Designing an antibody against an Mga helix-turn-helix domain

How does an antibody grip a surface that mixes long, charged side chains with greasy patches and exposed backbone? Each calls for a different partner, and any polar group buried without one pays for the water it loses. That is the problem posed by this Mga helix-turn-helix domain-containing protein from Bacillota. All structures and binding outcomes here are computer predictions, not measurements.

Target: MQAQNFMRVEEVAQELGISKSHAYKVIHKLNAELREKGYLTISGRVNRNFFMEKFCYGKTGKED

Starting antibody Fv: VH: QVQLVESGGVVVQPGGSLRLSCAASGFTFSDYHMHWVRQAPGKGLEWVSLILDGDNIKHYSDSVKGRFTISRDNSKNSLYLQMNSLRTEDTALYYCAKESDSDSSSITLDAWGQGTLVTVSS VL: QSVLTQPPSASGTPGQRVTISCSGSSANIGRYYVNWYQHLPGTAPKLLIYSASSRPSGVPDRFSGSKSGTSASLAISGLQSEDEADYYCAAIYNSDTYVFGGGTKLTVL

The two are predicted to dock like this:
């Protein structure tokens, strides 16, 4: 299946190397920003493209 | 076999309090979001509340917000609904429901209990 | 009234095809998938259709779902007496909550 439009907390935790509890806090913060921009969200999940843009493994999207 | 068994439904007076329980088995309870749904006599299904699987993020319908609190104890495979300031319109059969993890773009309630009856009456 | 609007009743005879509609808005069906639930009196509700058109294991293929714009439809072909039940559509509402339609009582004549 093409990657789903939303990431569940387990995928977020794995991508960031953090606990499920911390991943939920990350998801909550990102969804608050998306709601301010007028995008639809689903509680406990995050839009995949937005997540990747924010956490696009810094060494691949921006050279430091 | 997924099984959800609700309990705690009784007759209570308006303004009273009651705590419902739901015992879960046949799946890894801590991996799934859980819901309460109710049906008043002669009415349709009404979604009441959800709780996510591990962060205690909770959401409520407007009809119960501020009066009901959903909670869970993953070590006991149990879901709870604390109902305060009960009103006659809260009279209903209360169902516990499990959310599927197979569809990330929707809320899908793929297993339900048989319900526990709450009657709010003088 | 319900955010998701269903006809309060529907009927058919055995062998017929019956369609139950669900009308919503851009706040729910227009943006999120719709699910369908069957509720036989005296039993627990049962998931019938998820993601607009998918059937869980154990649901006969004579049940089908579709979605167009802000509306969804459940079709039951080859109607049988055991299909007599209440049917509910449901969808996410405003990101954080869930709503059911008002329900449709299906009578098999």
């Amino acid at each position: 299946m093409q990657a789903q439009n939303f990431m569940r907390v387990e995928e977020v935790a794995q991508e960031l190397g953090i606990s499920k509890s911390h991943a939920y806090k990350v998801i909550h913060k990102l969804n608050a920003e998306l709601r301010e921009k007028g995008y639809l969200t689903i509680s406990g999940r995050v839009n995949r493209n937005f997540f990747m843009e924010k956490f696009c493994y810094g060494k691949t999207g921006k050279e430091d | 076999q997924v099984q959800l068994v609700e309990s705690g439904g009784v007759v209570v007076q308006p303004g009273g309090s009651l705590r419902l329980s739901c015992a879960a088995s046949g799946f890894t309870f801590s991996d799934y979001h859980m819901h309460w749904v109710r049906q008043a006599p002669g009415k349709g299904l009404e979604w009441v509340s959800l709780i996510l699987d591990g962060d205690n993020i909770k959401h409520y319908s407007d009809s119960v917000k501020g009066r009901f609190t959903i909670s869970r104890d993953n070590s006991k495979n149990s879901l709870y609904l604390q109902m305060n300031s009960l009103r006659t319109e809260d009279t209903a059969l209360y169902y516990c429901a499990k959310e599927s993890d197979s569809d990330s773009s929707s809320i899908t309630l793929d297993a339900w209990g048989q319900g526990t009856l709450v009657t709010v009456s003088s | 009234q319900s955010v998701l609007t269903q006809p309060p009743s529907a009927s058919g005879t055995p062998g017929q095809r019956v369609t139950i509609s669900c009308s919503g808005s851009s706040a729910n069906i227009g943006r999120y998938y719709v699910n369908w639930y069957q509720h036989l009196p005296g039993t627990a509700p049962k998931l019938l259709i998820y993601s607009a058109s998918s059937r869980p294991s154990g649901v006969p293929d004579r049940f089908s779902g579709s979605k167009s714009g802000t509306s969804a439809s459940l079709a039951i072909s080859g109607l049988q007496s055991e299909d007599e039940a209440d049917y509910y559509c449901a969808a996410i509402y405003n990101s954080d909550t869930y709503v059911f339609g008002g329900g449709t009582k299906l009578t098999v004549l």

Numbering runs sequentially along each chain. At the start, heavy-chain CDR-H2 surrounds the target's helical Y24, CDR-H3 meets target Q4, F6, R8 and R45, and the light chain covers the target loop around L40 and I42. Each variant is compared with the baseline, the best design so far.

1. What does heavy-chain D53S+D103G do? Predicted affinity falls. In CDR-H2, D53 forms a salt bridge with target K20 and a hydrogen bond to Y24, while D103 in CDR-H3 bonds to target R8 through its backbone. The variant has no reliable modelled pose, so lost charge pairing and a looser loop are only possible explanations. The baseline stays.

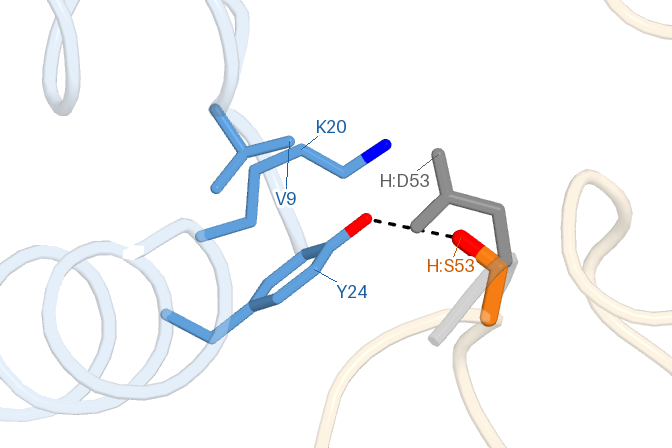
Heavy-chain D53S beside target V9, K20 and Y24, with the old side chain gray, the new one orange and the target blue. In every panel, a dashed line is a polar contact in that particular model; only those that persist from model to model count as bonds in the text.

2. How does heavy-chain L52I+S104I fare? It is predicted to bind worse and is dropped. L52 in CDR-H2 rests against target Y24, and S104 in CDR-H3 hydrogen-bonds to target Q4 and R45 while nestling against F6 and R8. Isoleucine lacks serine's hydroxyl and may crowd that space, but the new pose is too uncertain to tell.

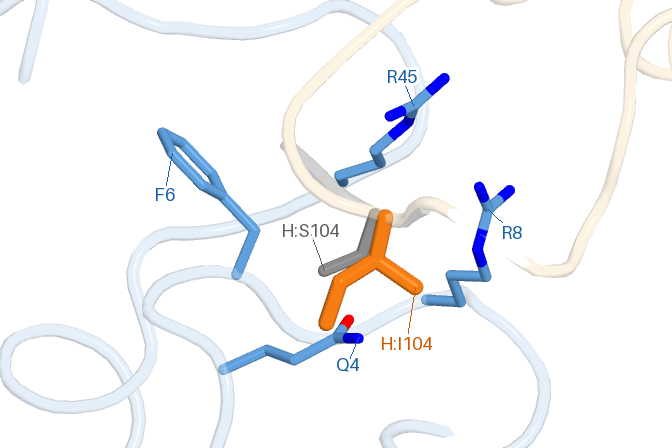
Heavy-chain S104I, laid onto the baseline's pose, with target Q4, F6, R8 and R45.

3. What follows from heavy-chain S105N + light-chain R31Q? Predicted affinity rises sharply. In CDR-H3, S105 only grazes the target, whereas the longer asparagine hydrogen-bonds to the backbone of target F6. Q31 in CDR-L1 lies against target L40 as arginine did, and heavy-chain E99 gains a salt bridge to target R8. The amide's new bond plausibly helps, though neither mutation is tested alone. Both enter the baseline.

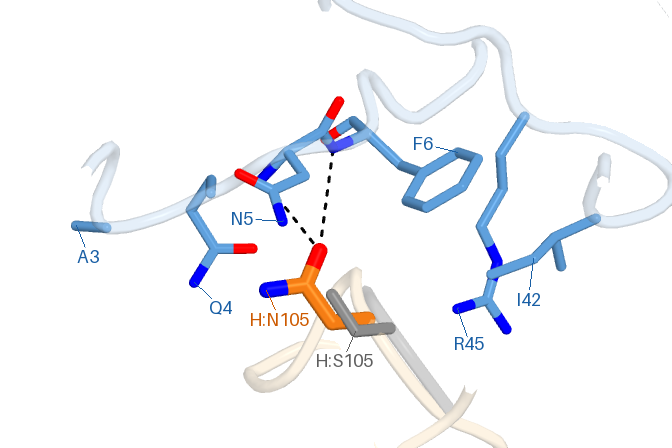
Heavy-chain S105N with target A3, Q4, N5, F6, I42 and R45.

4. Does heavy-chain D101E + light-chain A52S matter? Predicted affinity decreases steeply, and the baseline is kept. Either acid at CDR-H3 position 101 merely brushes target R8, and position 52 in CDR-L2 has no lasting contact before or after. The backbone bond from heavy-chain D103 moves from target R8 to R45, suggesting a shifted loop, but the contacts do not account for so large a loss.

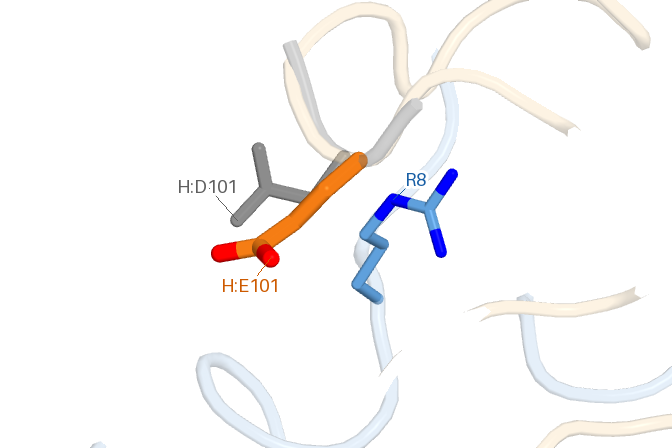
Heavy-chain D101E near target R8.

5. What about light-chain Q31F+Y33G, both in CDR-L1? This variant is predicted to bind better and becomes the baseline. Where glutamine meets only target L40, phenylalanine meets both L40 and F6, although neighbouring light-chain Y32 gives up its own L40 contact. A nonpolar ring should suit these two greasy side chains. Position 33 makes no persistent contact in either form, but glycine could contribute by reshaping the loop.

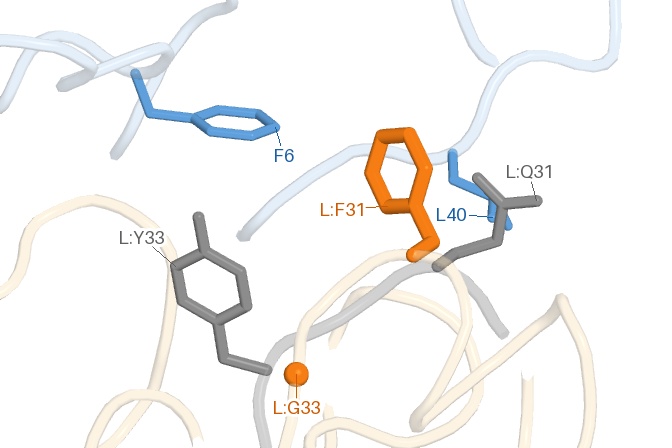
Light-chain Q31F+Y33G with target F6 and L40.

6. Where does heavy-chain I57P+D103K lead? Predicted affinity falls a long way, so neither mutation is kept. In the baseline, I57 of CDR-H2 leans on target Y24 and the D103 backbone bonds to target R8. No dependable pose emerges for the variant. Proline might distort CDR-H2, and lysine might be repelled by the arginine.

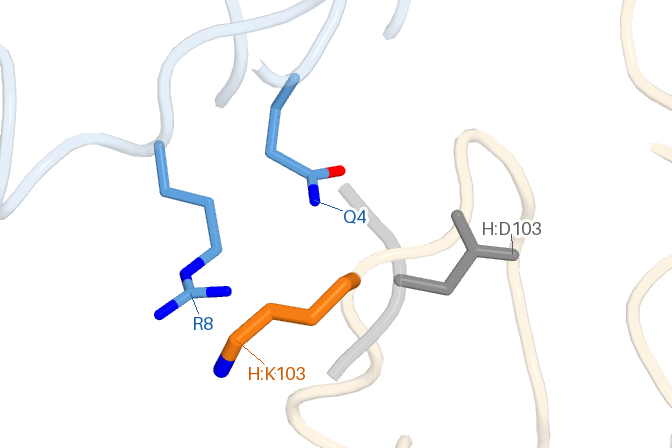
Heavy-chain D103K with target Q4 and R8.

7. What is the effect of heavy-chain Y32S+S102L? Predicted affinity increases, and both mutations are carried forward. Neither position, in CDR-H1 and CDR-H3 respectively, holds a steady target contact before or after. Elsewhere, heavy-chain D55 gains a salt bridge to target K25. The benefit may be indirect, arising from how the loops settle.

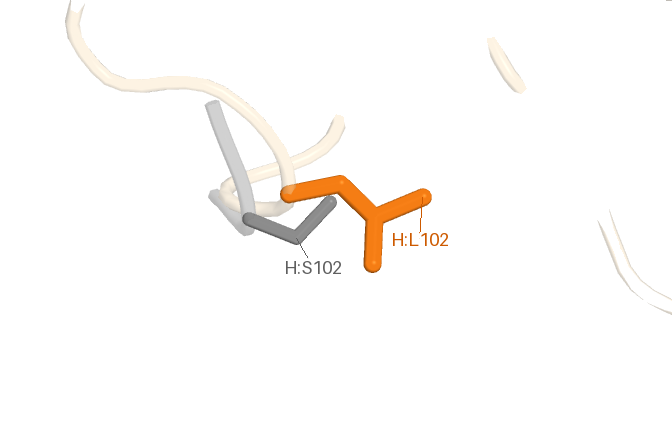
Heavy-chain S102L, with no target residue close enough to draw.

8. How does the site respond to heavy-chain D53Y+D103Y? The variant is predicted to bind much worse and is set aside. D53 sits close to the like-charged target E10, and tyrosine replaces that repulsion with a hydrogen bond while lying against V9 and Y24. However, the K20 salt bridge goes, Y103 loses the backbone bond to target R8, and heavy-chain D55 lets go of target S21 and K25. The added packing apparently cannot repay these polar losses.

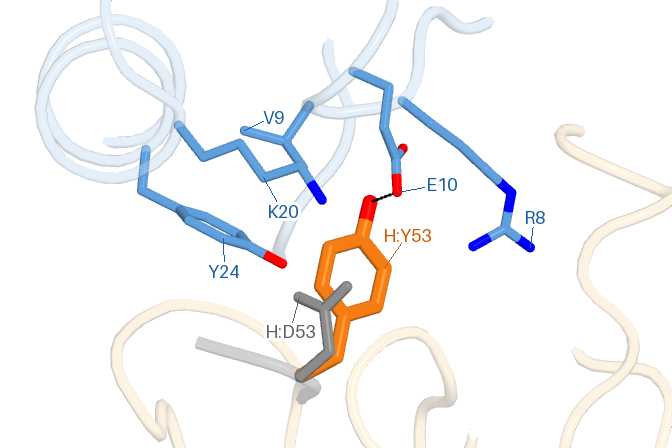
Heavy-chain D53Y with target R8, V9, E10, K20 and Y24.

9. What comes of heavy-chain D101G + light-chain Y32E? Predicted affinity decreases greatly, leaving the baseline in place. Light-chain Y32, in CDR-L1, hydrogen-bonds to the backbone of target T41 and covers T41 and I42. Glutamate does neither and instead meets the nonpolar target F6, probably a poor neighbour for a charge. G101 skims target R8 as aspartate did, though its flexibility may also matter.

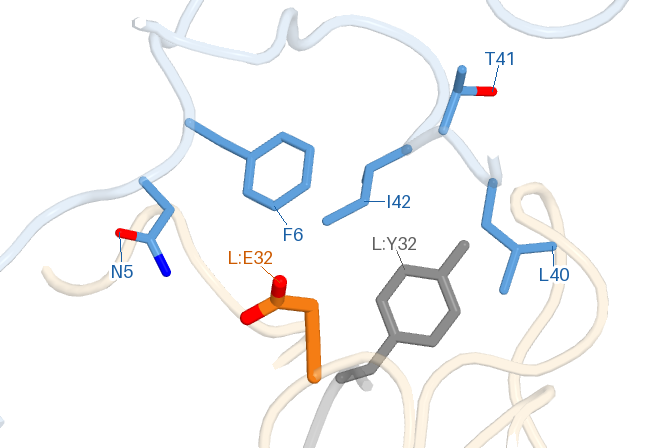
Light-chain Y32E with target N5, F6, L40, T41 and I42.

10. What happens with heavy-chain H33A+N105E? Predicted affinity falls sharply, and the variant is discarded. Alanine in CDR-H1 loses histidine's faint contact with target R8 and Y24. In this baseline, N105 bonds to the backbone of target A3, N5 and F6, while glutamate keeps hydrogen bonds only with N5. An amide both donates and accepts hydrogen bonds whereas a carboxylate only accepts, which may explain part of the loss.

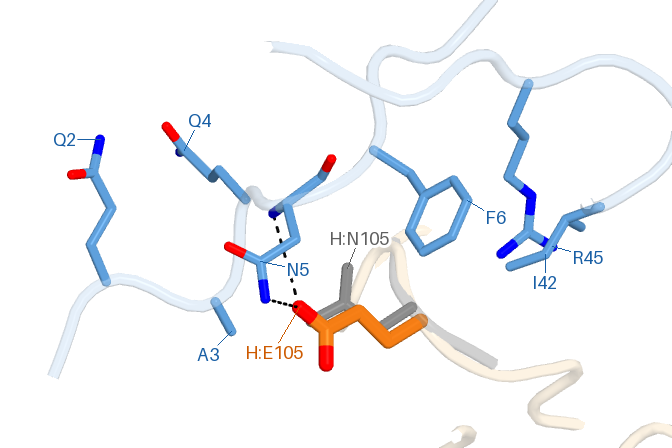
Heavy-chain N105E with target Q2, A3, Q4, N5, F6, I42 and R45.

11. How does heavy-chain L52N + light-chain D96N compare? It is predicted to bind worse than the baseline, which stands. N52 trades leucine's packing on target Y24 for a hydrogen bond, and heavy-chain D55 loses target S21, Y24 and K25. Position 96 in CDR-L3 stays at the fringe, near target S43. Leucine's nonpolar bulk may help seat CDR-H2 on the helix.

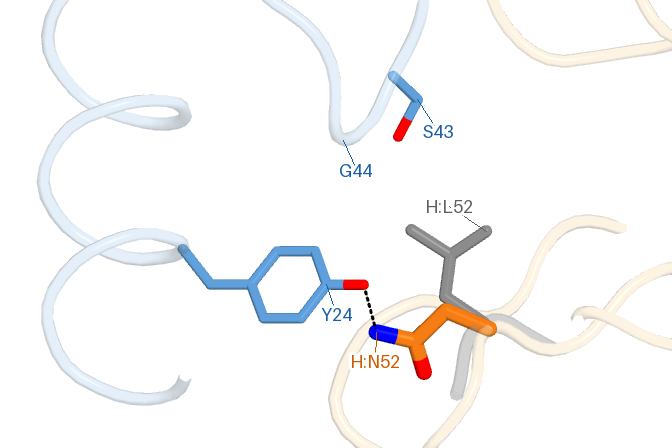
Heavy-chain L52N with target Y24, S43 and G44.

12. What does heavy-chain L52V+S100E bring? Predicted affinity decreases markedly, so the baseline is unchanged. Valine still touches target Y24, but heavy-chain I57 no longer does, and D55 loses its bonds to target S21 and K25. In CDR-H3, E100 hardly reaches target R8, like serine before it, although heavy-chain D101 gains a salt bridge there. Leucine's shape may matter as well as its greasiness.

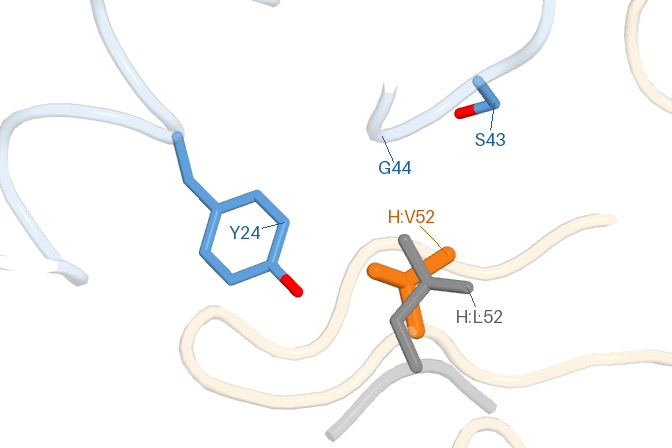
Heavy-chain L52V with target Y24, S43 and G44.

13. What results from heavy-chain I107D + light-chain F31W? The pair is predicted to bind far worse and is not adopted. In CDR-H3, D107 turns a glancing contact with target R45 into a salt bridge. W31 stays on target L40 and bonds to its backbone but loses F6, while heavy-chain D55 releases target S21 and K25. The new polar bonds seem insufficient to offset what is displaced.

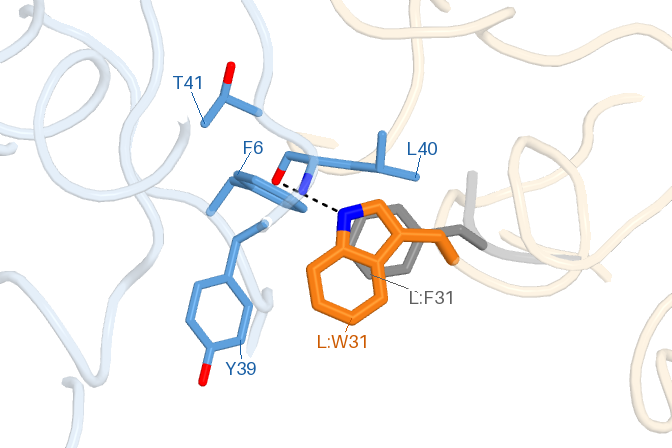
Light-chain F31W with target F6, Y39, L40 and T41.

14. How does heavy-chain S100D+S106Y, both in CDR-H3, perform? Predicted affinity falls, and the baseline remains. D100 gains a backbone bond to target R8, which serine scarcely touches, and Y106 preserves serine's backbone bond to target R45. Heavy-chain N105 stops packing against target F6, perhaps because the larger ring next door nudges it, but the contacts give no clear cause.

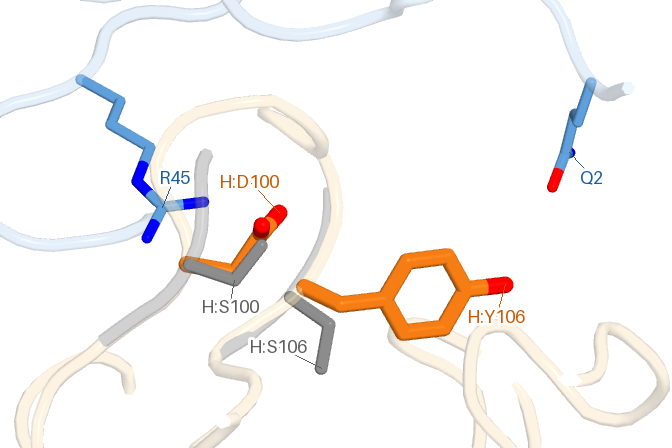
Heavy-chain S100D+S106Y with target Q2 and R45.

15. What does heavy-chain L52E + light-chain Y32G change? Predicted affinity decreases substantially, and the variant is set aside. E52 leaves target Y24 to hydrogen-bond with H28, S43 and the G44 backbone, and heavy-chain D55 loses target S21, Y24 and K25. Glycine abandons tyrosine's hold on target T41 and I42. Two separate patches are disturbed, and either could be responsible.

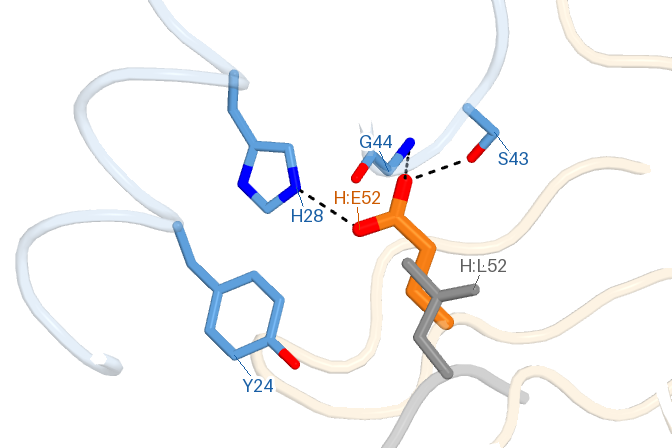
Heavy-chain L52E with target Y24, H28, S43 and G44.

The best design is variant 7, predicted to bind far better than the start. It carries heavy-chain Y32S+S102L+S105N and light-chain R31F+Y33G, and its modelled interface is confident.

Final design: VH: QVQLVESGGVVVQPGGSLRLSCAASGFTFSDSHMHWVRQAPGKGLEWVSLILDGDNIKHYSDSVKGRFTISRDNSKNSLYLQMNSLRTEDTALYYCAKESDLDSNSITLDAWGQGTLVTVSS VL: QSVLTQPPSASGTPGQRVTISCSGSSANIGFYGVNWYQHLPGTAPKLLIYSASSRPSGVPDRFSGSKSGTSASLAISGLQSEDEADYYCAAIYNSDTYVFGGGTKLTVL

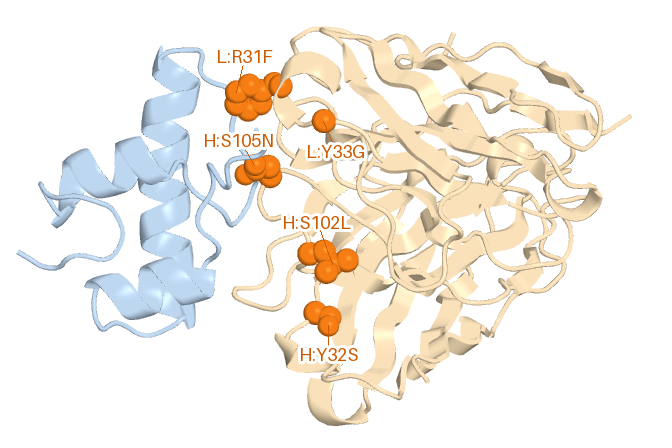
The final complex, with the target pale blue, the antibody pale orange and side chains that differ from the start as orange spheres.

What does this target want? Because the mutations come in pairs, preferences at single positions remain inferences. On the helix, the predictions favor heavy-chain L52 and I57 against target Y24, flanked by acids: heavy-chain D31 and D53 for target K20, and D55 for K25. In CDR-H3, they favor E99 paired with target R45, backbone bonds from D103, S104 and S106, and a neutral amide at 105 to read the target's backbone from A3 to F6. In the light chain, they favor phenylalanine at 31 across target F6 and L40, tyrosine at 32 on T41 and I42, and I92 and S95 alongside.

The predictions disfavor variants that replace heavy-chain L52, D53 or D103, remove the ring of light-chain Y32, or pull heavy-chain D55 off the helix. They also caution against adding acids to CDR-H3 simply because target arginines lie nearby: every variant that does so is predicted to bind worse, even when a new salt bridge forms.